Reading an antibody interface with a BolA protein, substitution by substitution

The surface this antibody covers combines a helical face, neighbouring strands and a histidine-rich loop, so charged groups, nonpolar side chains and exposed backbone all lie close together. It belongs to a bacterial BolA family transcriptional regulator. Nothing here is measured in a laboratory: the structures and the effects on binding are all computational predictions.

The target sequence is: MTQAPSAQQLQTRLQEKLHPQALEVLDESHQHHGHAGANGTGFGSHFRVRITAQVFAGKSAVARHRLVYDALQDFMEQGLHALAIEAKTPQA

The starting antibody Fv is: VH: QVQLVQSGAEVKKPGASVKVSCKAFGYTFTKYIIHWVRQAPGQGLEWVGWINAYDGADKYAQKFQGRVTMTRDTSISTAYMELSRLRSDDTAVYYCARANPGSEFPAMDVWGQGTMVTVSS VL: DIQMTQSPSSVSASVGDRVTIACRASQDNDLLVNWYQQRPGKAPQLLIYANEFLQSGVPSRFSGSGSGTDFTLTINSLQPEDFATYYCQQYQMSPITFGGGTKLEIK

Co-folded model of the target and the binder:
Amino acid sequence: MTQAPSAQQLQTRLQEKLHPQALEVLDESHQHHGHAGANGTGFGSHFRVRITAQVFAGKSAVARHRLVYDALQDFMEQGLHALAIEAKTPQA
Amino acid sequence: QVQLVQSGAEVKKPGASVKVSCKAFGYTFTKYIIHWVRQAPGQGLEWVGWINAYDGADKYAQKFQGRVTMTRDTSISTAYMELSRLRSDDTAVYYCARANPGSEFPAMDVWGQGTMVTVSS
Amino acid sequence: DIQMTQSPSSVSASVGDRVTIACRASQDNDLLVNWYQQRPGKAPQLLIYANEFLQSGVPSRFSGSGSGTDFTLTINSLQPEDFATYYCQQYQMSPITFGGGTKLEIK
Repeated sequence: MTQAPSAQQLQTRLQEKLHPQALEVLDESHQHHGHAGANGTGFGSHFRVRITAQVFAGKSAVARHRLVYDALQDFMEQGLHALAIEAKTPQA
Repeated sequence: QVQLVQSGAEVKKPGASVKVSCKAFGYTFTKYIIHWVRQAPGQGLEWVGWINAYDGADKYAQKFQGRVTMTRDTSISTAYMELSRLRSDDTAVYYCARANPGSEFPAMDVWGQGTMVTVSS
Repeated sequence: DIQMTQSPSSVSASVGDRVTIACRASQDNDLLVNWYQQRPGKAPQLLIYANEFLQSGVPSRFSGSGSGTDFTLTINSLQPEDFATYYCQQYQMSPITFGGGTKLEIK
């Protein structure tokens, strides 16, 4: 099995590719039993990306998610299994 | 052909447990999450939880926490949902459905046929 | 939790009609919404994913759109097989939540 990438690797890549104003990468991979307070997608994400970037301005939710996903595509091939994305524009 | 085949209908008394199986065909079982969704007669869809077929990680909706256990047996490509301390409002059709967590846009793209669980005194 | 509110809860229509079903999220968390069709006595089937993409095998008379908290499913030129219940679903935040369903009945 290819070793899964780290949150720091994802953060570095997103900084380089998307030039975010704000960025948080949360590792949600320790979900062996569901807890009421555990945050994740309903489809079982390993990482949550909260990102604010100018590149998202004027783009649909689909387009924003695609930009984040594409920036991390080679990590998906290295064993990044599930990704939750919250993509926002900077506030005016 | 990709499909999920569920175990047959069950009739149970209040306080009992039920274990429903969901066998996968035609795809790599361990690459998907199996969701369980129920539907009471005449009602809408309610998410129960999921299990990751690869590592057995699970997550349950709060209202089922403490009463539901999801497991899988990768050697036979089968997921299970066990619901304990049954009560009459657990009467529903229970569906399993798969989702690819690595997909850019995940969805429950294949569903089992459903298993009717009737809880009556 | 994110609540998904569907409207109408039922609609009566004729073959050939155009129908629009709405789904509203209680929060704007950059949502993408899936739509499922459930024919009487059958399991749900995926119809549309990520607001707008048709699942393989779904006829082009179906379309979806959405932004912010408002999402729609449109069926152009209804066919007899389209009389079913339709559910929207958010998956961005656990728990997964479905809309209450819209039952489409023959007039």

HC and LC mark residues in the heavy and light variable domains, numbered sequentially along each chain and not by an antibody scheme. Each trial is compared with the baseline, meaning the best design up to that point.

In the starting model, several antibody side chains gather around target F43. CDR-H3 and the first two light-chain loops meet the helix carrying target V62 and R66, while CDR-H2 runs beside target Q31 to H33.

What happens with LC A50->Q in CDR-L2 and LC S94->T in CDR-L3? The pair is expected to hurt binding badly. In the baseline, LC A50 only grazes target V62, and LC S94 shares a backbone hydrogen bond with target G40. The variant cannot be placed reliably on the target, so there are no new contacts to explain the loss or to single out either substitution. Neither is kept.

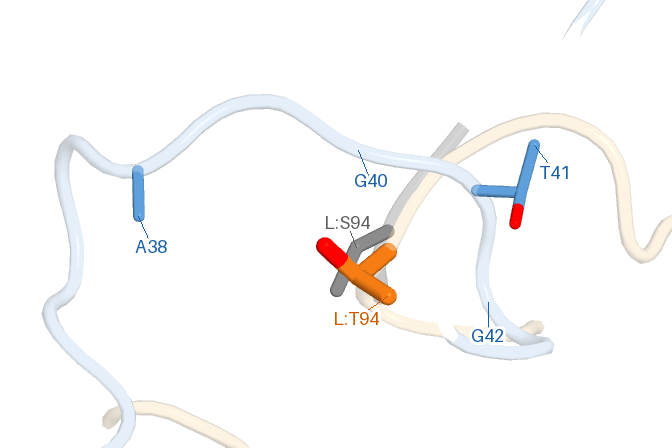
LC S94->T near target G40, T41 and G42, overlaid on the baseline pose, with the old side chain gray, the new one orange and target residues blue. The close-ups each come from a single predicted structure, whose polar contacts are dashed; the text follows the consensus of the predictions, so the two can differ.

How do HC E104->F in CDR-H3 and LC D30->I in CDR-L1 fare? They too are expected to hurt a great deal, and the baseline stands. HC E104 lies against target R66 and Y69 and forms a salt bridge with the arginine, while LC D30 hydrogen bonds to target H65 and the backbone of A87. Nonpolar side chains cannot supply such bonds, which is a plausible cause, although the variant has no dependable pose to check.

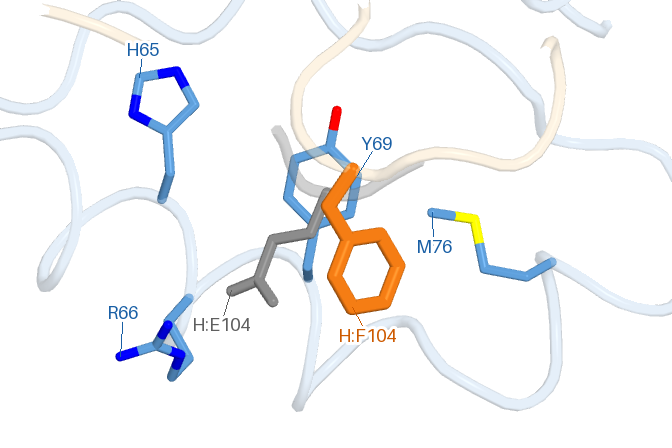
HC E104->F with target H65, R66, Y69 and M76.

What does LC S94->H do on its own? It is expected to help, and it becomes the baseline. The serine's backbone bond to target G40 gives way to a faint contact between the histidine and target R48, and the antibody shifts on the target. HC P101 gains a backbone hydrogen bond with target L83, while LC D30 loses its bonds to target H65 and A87. Since the histidine touches so little, the benefit probably comes from the new seating as a whole.

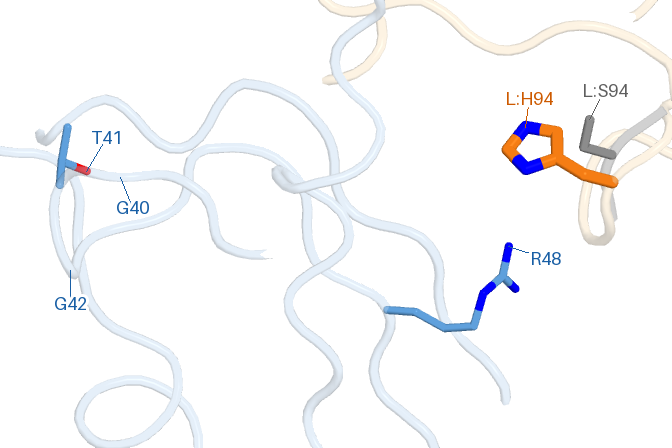
LC S94->H with target G40, T41, G42 and R48.

What about HC A57->I and HC K59->T, both in CDR-H2? Together they are expected to help, and both carry forward. The alanine rests on target H32, whereas the larger isoleucine reaches target S29 and H46. At HC 59, a hydrogen bond to target Q31 dwindles to a light touch. Elsewhere, LC D30 regains its hold on target A87, and HC P101 and G102 lose their backbone bonds to target L83 and H81. Fuller packing by isoleucine may outweigh those losses, but the trial does not separate the substitutions.

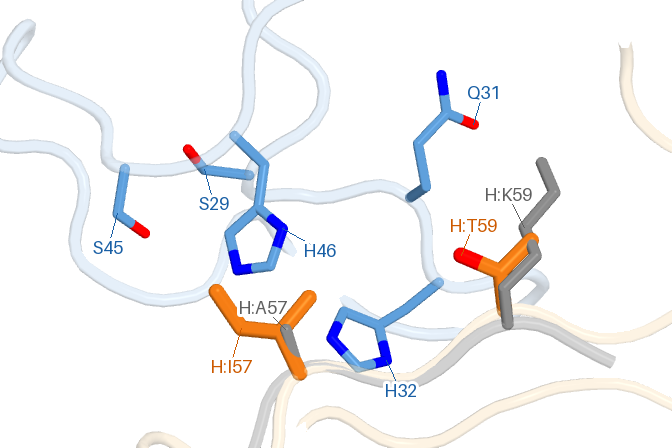
HC A57->I and HC K59->T with target S29, Q31, H32 and H46.

And if HC N52->D is combined with HC T59->K, which restores the lysine? This CDR-H2 pair is also expected to help, giving a new baseline. The asparagine sits against target H46 and hydrogen bonds to it. Aspartate does the same and adds a bond to target H81, plausibly because both carboxylate oxygens can accept hydrogen bonds from histidines. The lysine only brushes target E28 and H30.

HC D55 and D58 also gain bonds to target Q31 and H32, respectively, and HC P101 recovers its bond to target L83, while LC D30 lets go of target A87. The aspartate is an appealing explanation, though it is not tested alone.

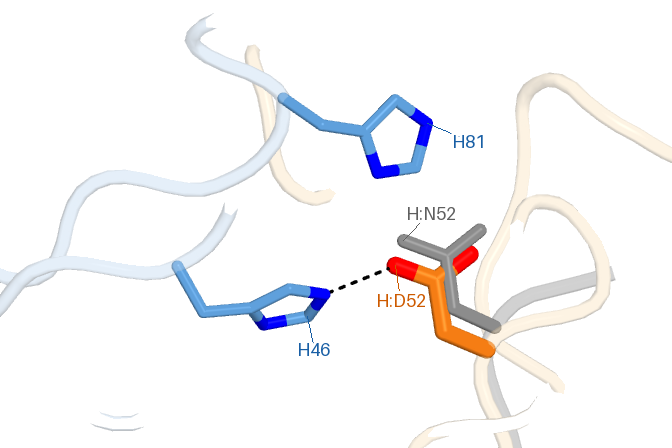
HC N52->D with target H46 and H81.

Does HC G56->A in CDR-H2 make a difference? Predicted binding is essentially unchanged, and the baseline keeps glycine. The glycine hardly reaches target Q31, and the alanine has no consistent partner. HC D52 picks up some packing against target H81, with no evident benefit.

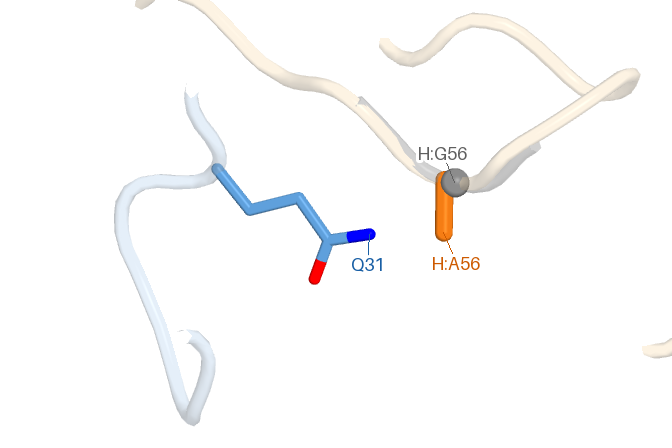
HC G56->A with target Q31.

What is the effect of HC E104->Y alone? It is expected to hurt, so glutamate stays. Tyrosine still lies against target R66 and Y69, and it replaces the close approach of two negative charges with a hydrogen bond to target D70. However, the salt bridge to target R66 disappears, as does the bond between HC P101 and target L83. The charge pairing appears to be worth more than relief from the nearby repulsion.

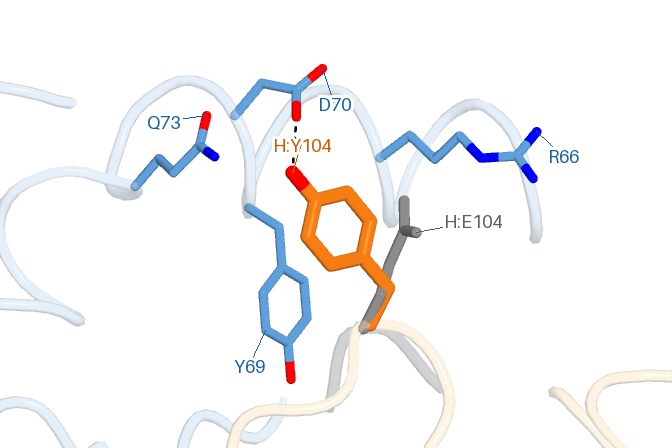
HC E104->Y with target R66, Y69, D70 and Q73.

How does the neighbouring CDR-H3 position take HC F105->Q? This substitution is expected to hurt severely and is dropped. Phenylalanine rests on target V62 and R66, while glutamine finds no lasting contact. The bonds from HC D55, D58 and P101 to target Q31, H32 and L83 go as well. A flat nonpolar ring suits a valine and the carbon stem of an arginine, and the distant losses suggest that this one helps steady the whole interface.

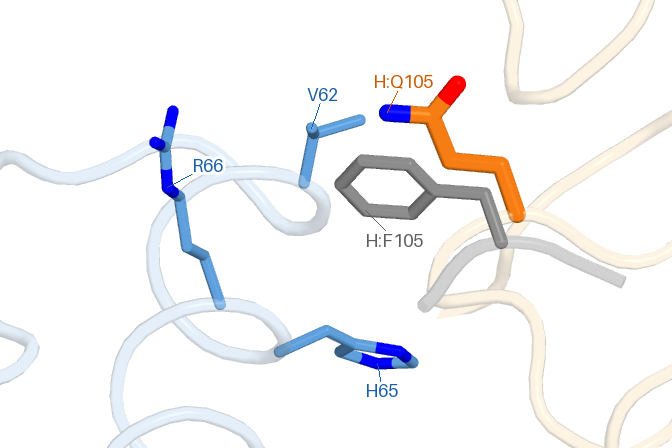
HC F105->Q with target V62, H65 and R66.

What comes of pairing HC P101->G with HC E104->D in CDR-H3? Binding is expected to suffer greatly, and neither is adopted. The proline normally fits against target H81 and A82 and bonds through its backbone to L83. Glycine may loosen the loop, and aspartate, one carbon shorter than glutamate, may reach target R66 less easily. Both ideas remain conjecture, because the variant has no trustworthy pose.

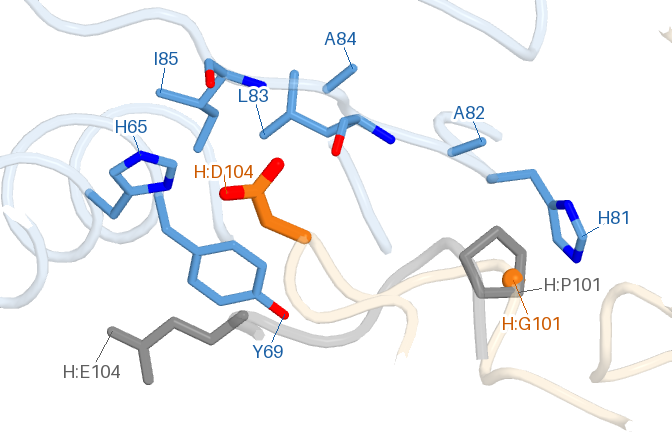
HC P101->G and HC E104->D overlaid on the baseline pose, near target Y69, H81, A82 and L83.

Does HC Y54->N in CDR-H2 change the picture? It is expected to be about neutral, so the baseline retains tyrosine. Both side chains lie against target H81, which suggests that this contact does not require a large aromatic ring.

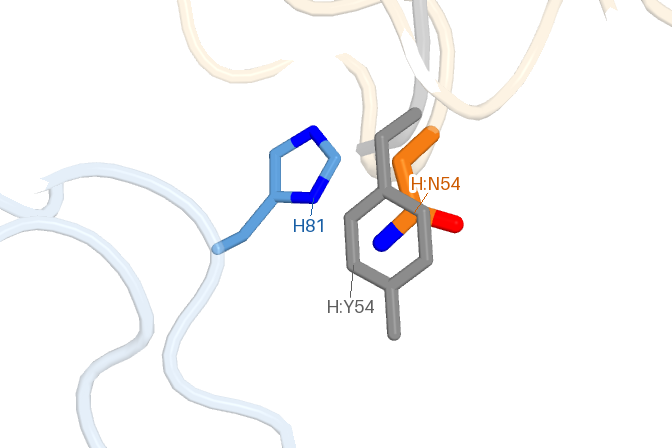
HC Y54->N with target H81.

Where do HC D58->T in CDR-H2 and HC E104->V lead? The combination is expected to hurt and is set aside. The aspartate leans on target H32 and bonds to its backbone, whereas threonine merely skims target Q31 to H33. Valine contacts target H65, R66 and Y69 but cannot form a salt bridge. The bonds from HC D55 to target Q31 and from HC P101 to target L83 also vanish. Each substitution removes a polar interaction, so either could contribute.

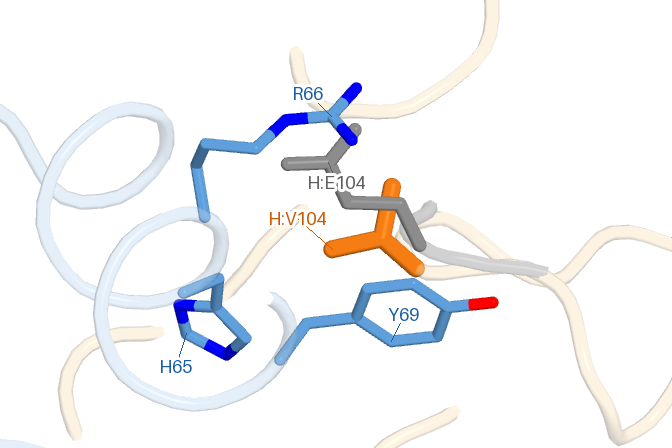
HC E104->V with target H65, R66 and Y69.

What about HC K31->P in CDR-H1 together with LC L31->N in CDR-L1? They are expected to hurt sharply, leaving the baseline as it is. The original residues make only glancing contact, HC K31 with target H81 and LC L31 with target A61, and the variant yields no reliable placement. The contacts do not explain so large a drop. Proline might distort its loop, but that is untested.

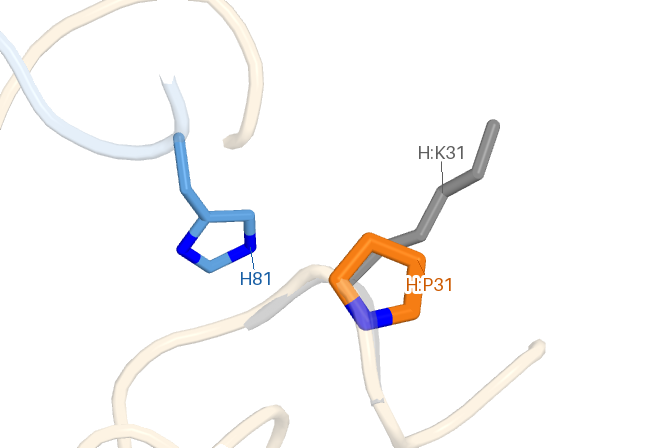
HC K31->P overlaid on the baseline pose, with target H81.

How does the design respond to two tyrosines, HC D58->Y and HC F105->Y? They are expected to hurt, and both are left behind. HC Y58 stays against target H32 but lacks the aspartate's bond to its backbone. HC Y105 keeps contact with target V62 and bonds to its backbone, yet no longer rests on target R66. In CDR-H2, HC G56 and I57 gain contacts with target G34 and H33 as HC D55 loses its bond to target Q31. The new interactions apparently do not repay the lost ones.

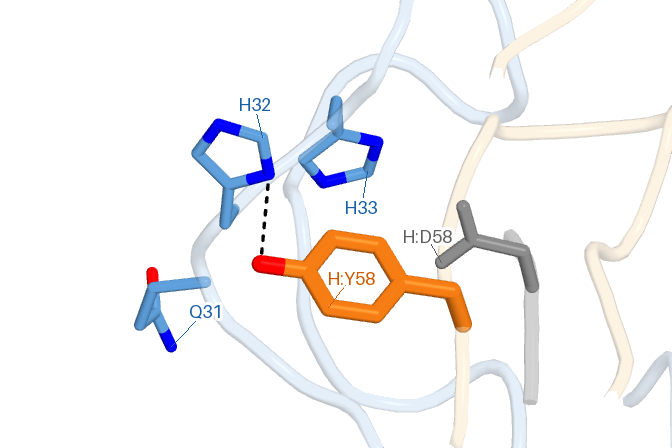
HC D58->Y with target Q31, H32 and H33.

What follows from HC E104->W plus LC M93->K in CDR-L3? On balance, the pair is expected to hurt and is not kept. The lysine preserves the methionine's contact with target E86 and adds a salt bridge to it. Tryptophan spreads across target V62, H65, R66 and Y69, but gives up the salt bridge to R66. HC F105 moves off target V62 and R66 onto H65, and HC P101 loses its bond to target L83. The bulky ring may be crowding its neighbour, and any benefit from the lysine cannot be judged separately.

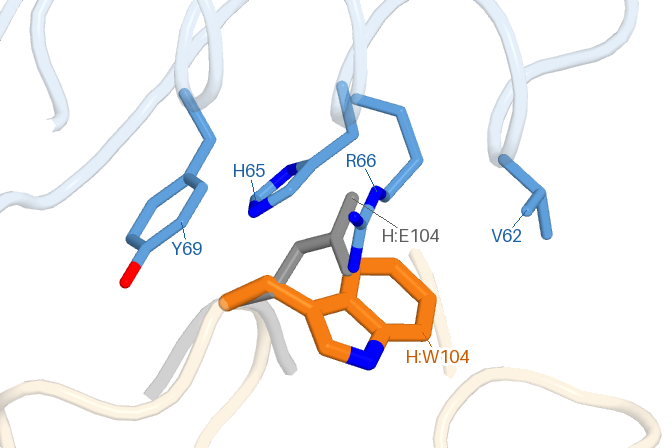
HC E104->W with target V62, H65, R66 and Y69.

What do HC D52->G and the CDR-L2 substitution LC N51->T do together? They are expected to hurt heavily, so the baseline holds. Glycine has no side chain to replace the aspartate's bonds to target H46 and H81, and a new bond from HC D55 to target H46 does not appear to compensate. LC 51 has no stable target contact before or after. That points toward HC 52 as the cause, although an indirect light-chain effect remains possible.

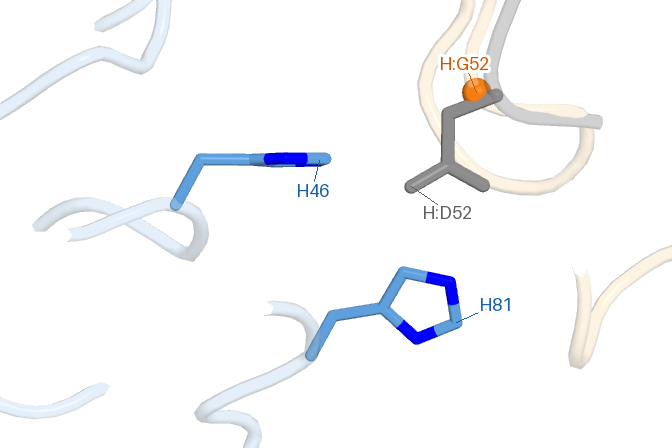
HC D52->G with target H46 and H81.

The best design overall is: VH: QVQLVQSGAEVKKPGASVKVSCKAFGYTFTKYIIHWVRQAPGQGLEWVGWIDAYDGIDKYAQKFQGRVTMTRDTSISTAYMELSRLRSDDTAVYYCARANPGSEFPAMDVWGQGTMVTVSS VL: DIQMTQSPSSVSASVGDRVTIACRASQDNDLLVNWYQQRPGKAPQLLIYANEFLQSGVPSRFSGSGSGTDFTLTINSLQPEDFATYYCQQYQMHPITFGGGTKLEIK

It differs from the start by LC S94->H, HC A57->I and HC N52->D, with HC 59 back at its original lysine. It is predicted to bind far better than the starting antibody, with moderate confidence in the modelled interface.

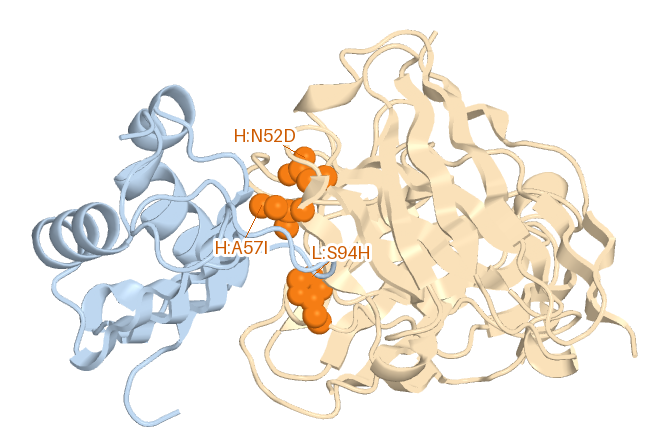
The whole final complex, with the target pale blue, the antibody pale orange and the side chains that differ from the start as orange spheres.

So what does this target want from a binder? On the helix, the predictions favor phenylalanine at HC 105 against target V62 and R66, and glutamate at HC 104 to pair with that arginine. These preferences have the clearest support, since each is tested by a single substitution. The nonpolar LC L32 and F53 also cover target V62, and HC P101 and G102 make backbone bonds with target L83 and H81.

Around the histidines, the predictions favor a short hydrogen-bond acceptor, aspartate, at HC 52 between target H46 and H81, a branched nonpolar side chain at HC 57, and aspartate at HC 58 for the backbone of target H32. That evidence comes from paired substitutions and is less direct. Histidine is favored at LC 94, perhaps for how the antibody sits, while HC 54 tolerates asparagine and HC 56 tolerates alanine.

The predictions argue against trading the salt bridge to target R66 for more packing, or making HC 105 more polar. They also suggest caution with glycine at HC 52 or 101 and proline at HC 31, each of which appears in a pair expected to hurt badly.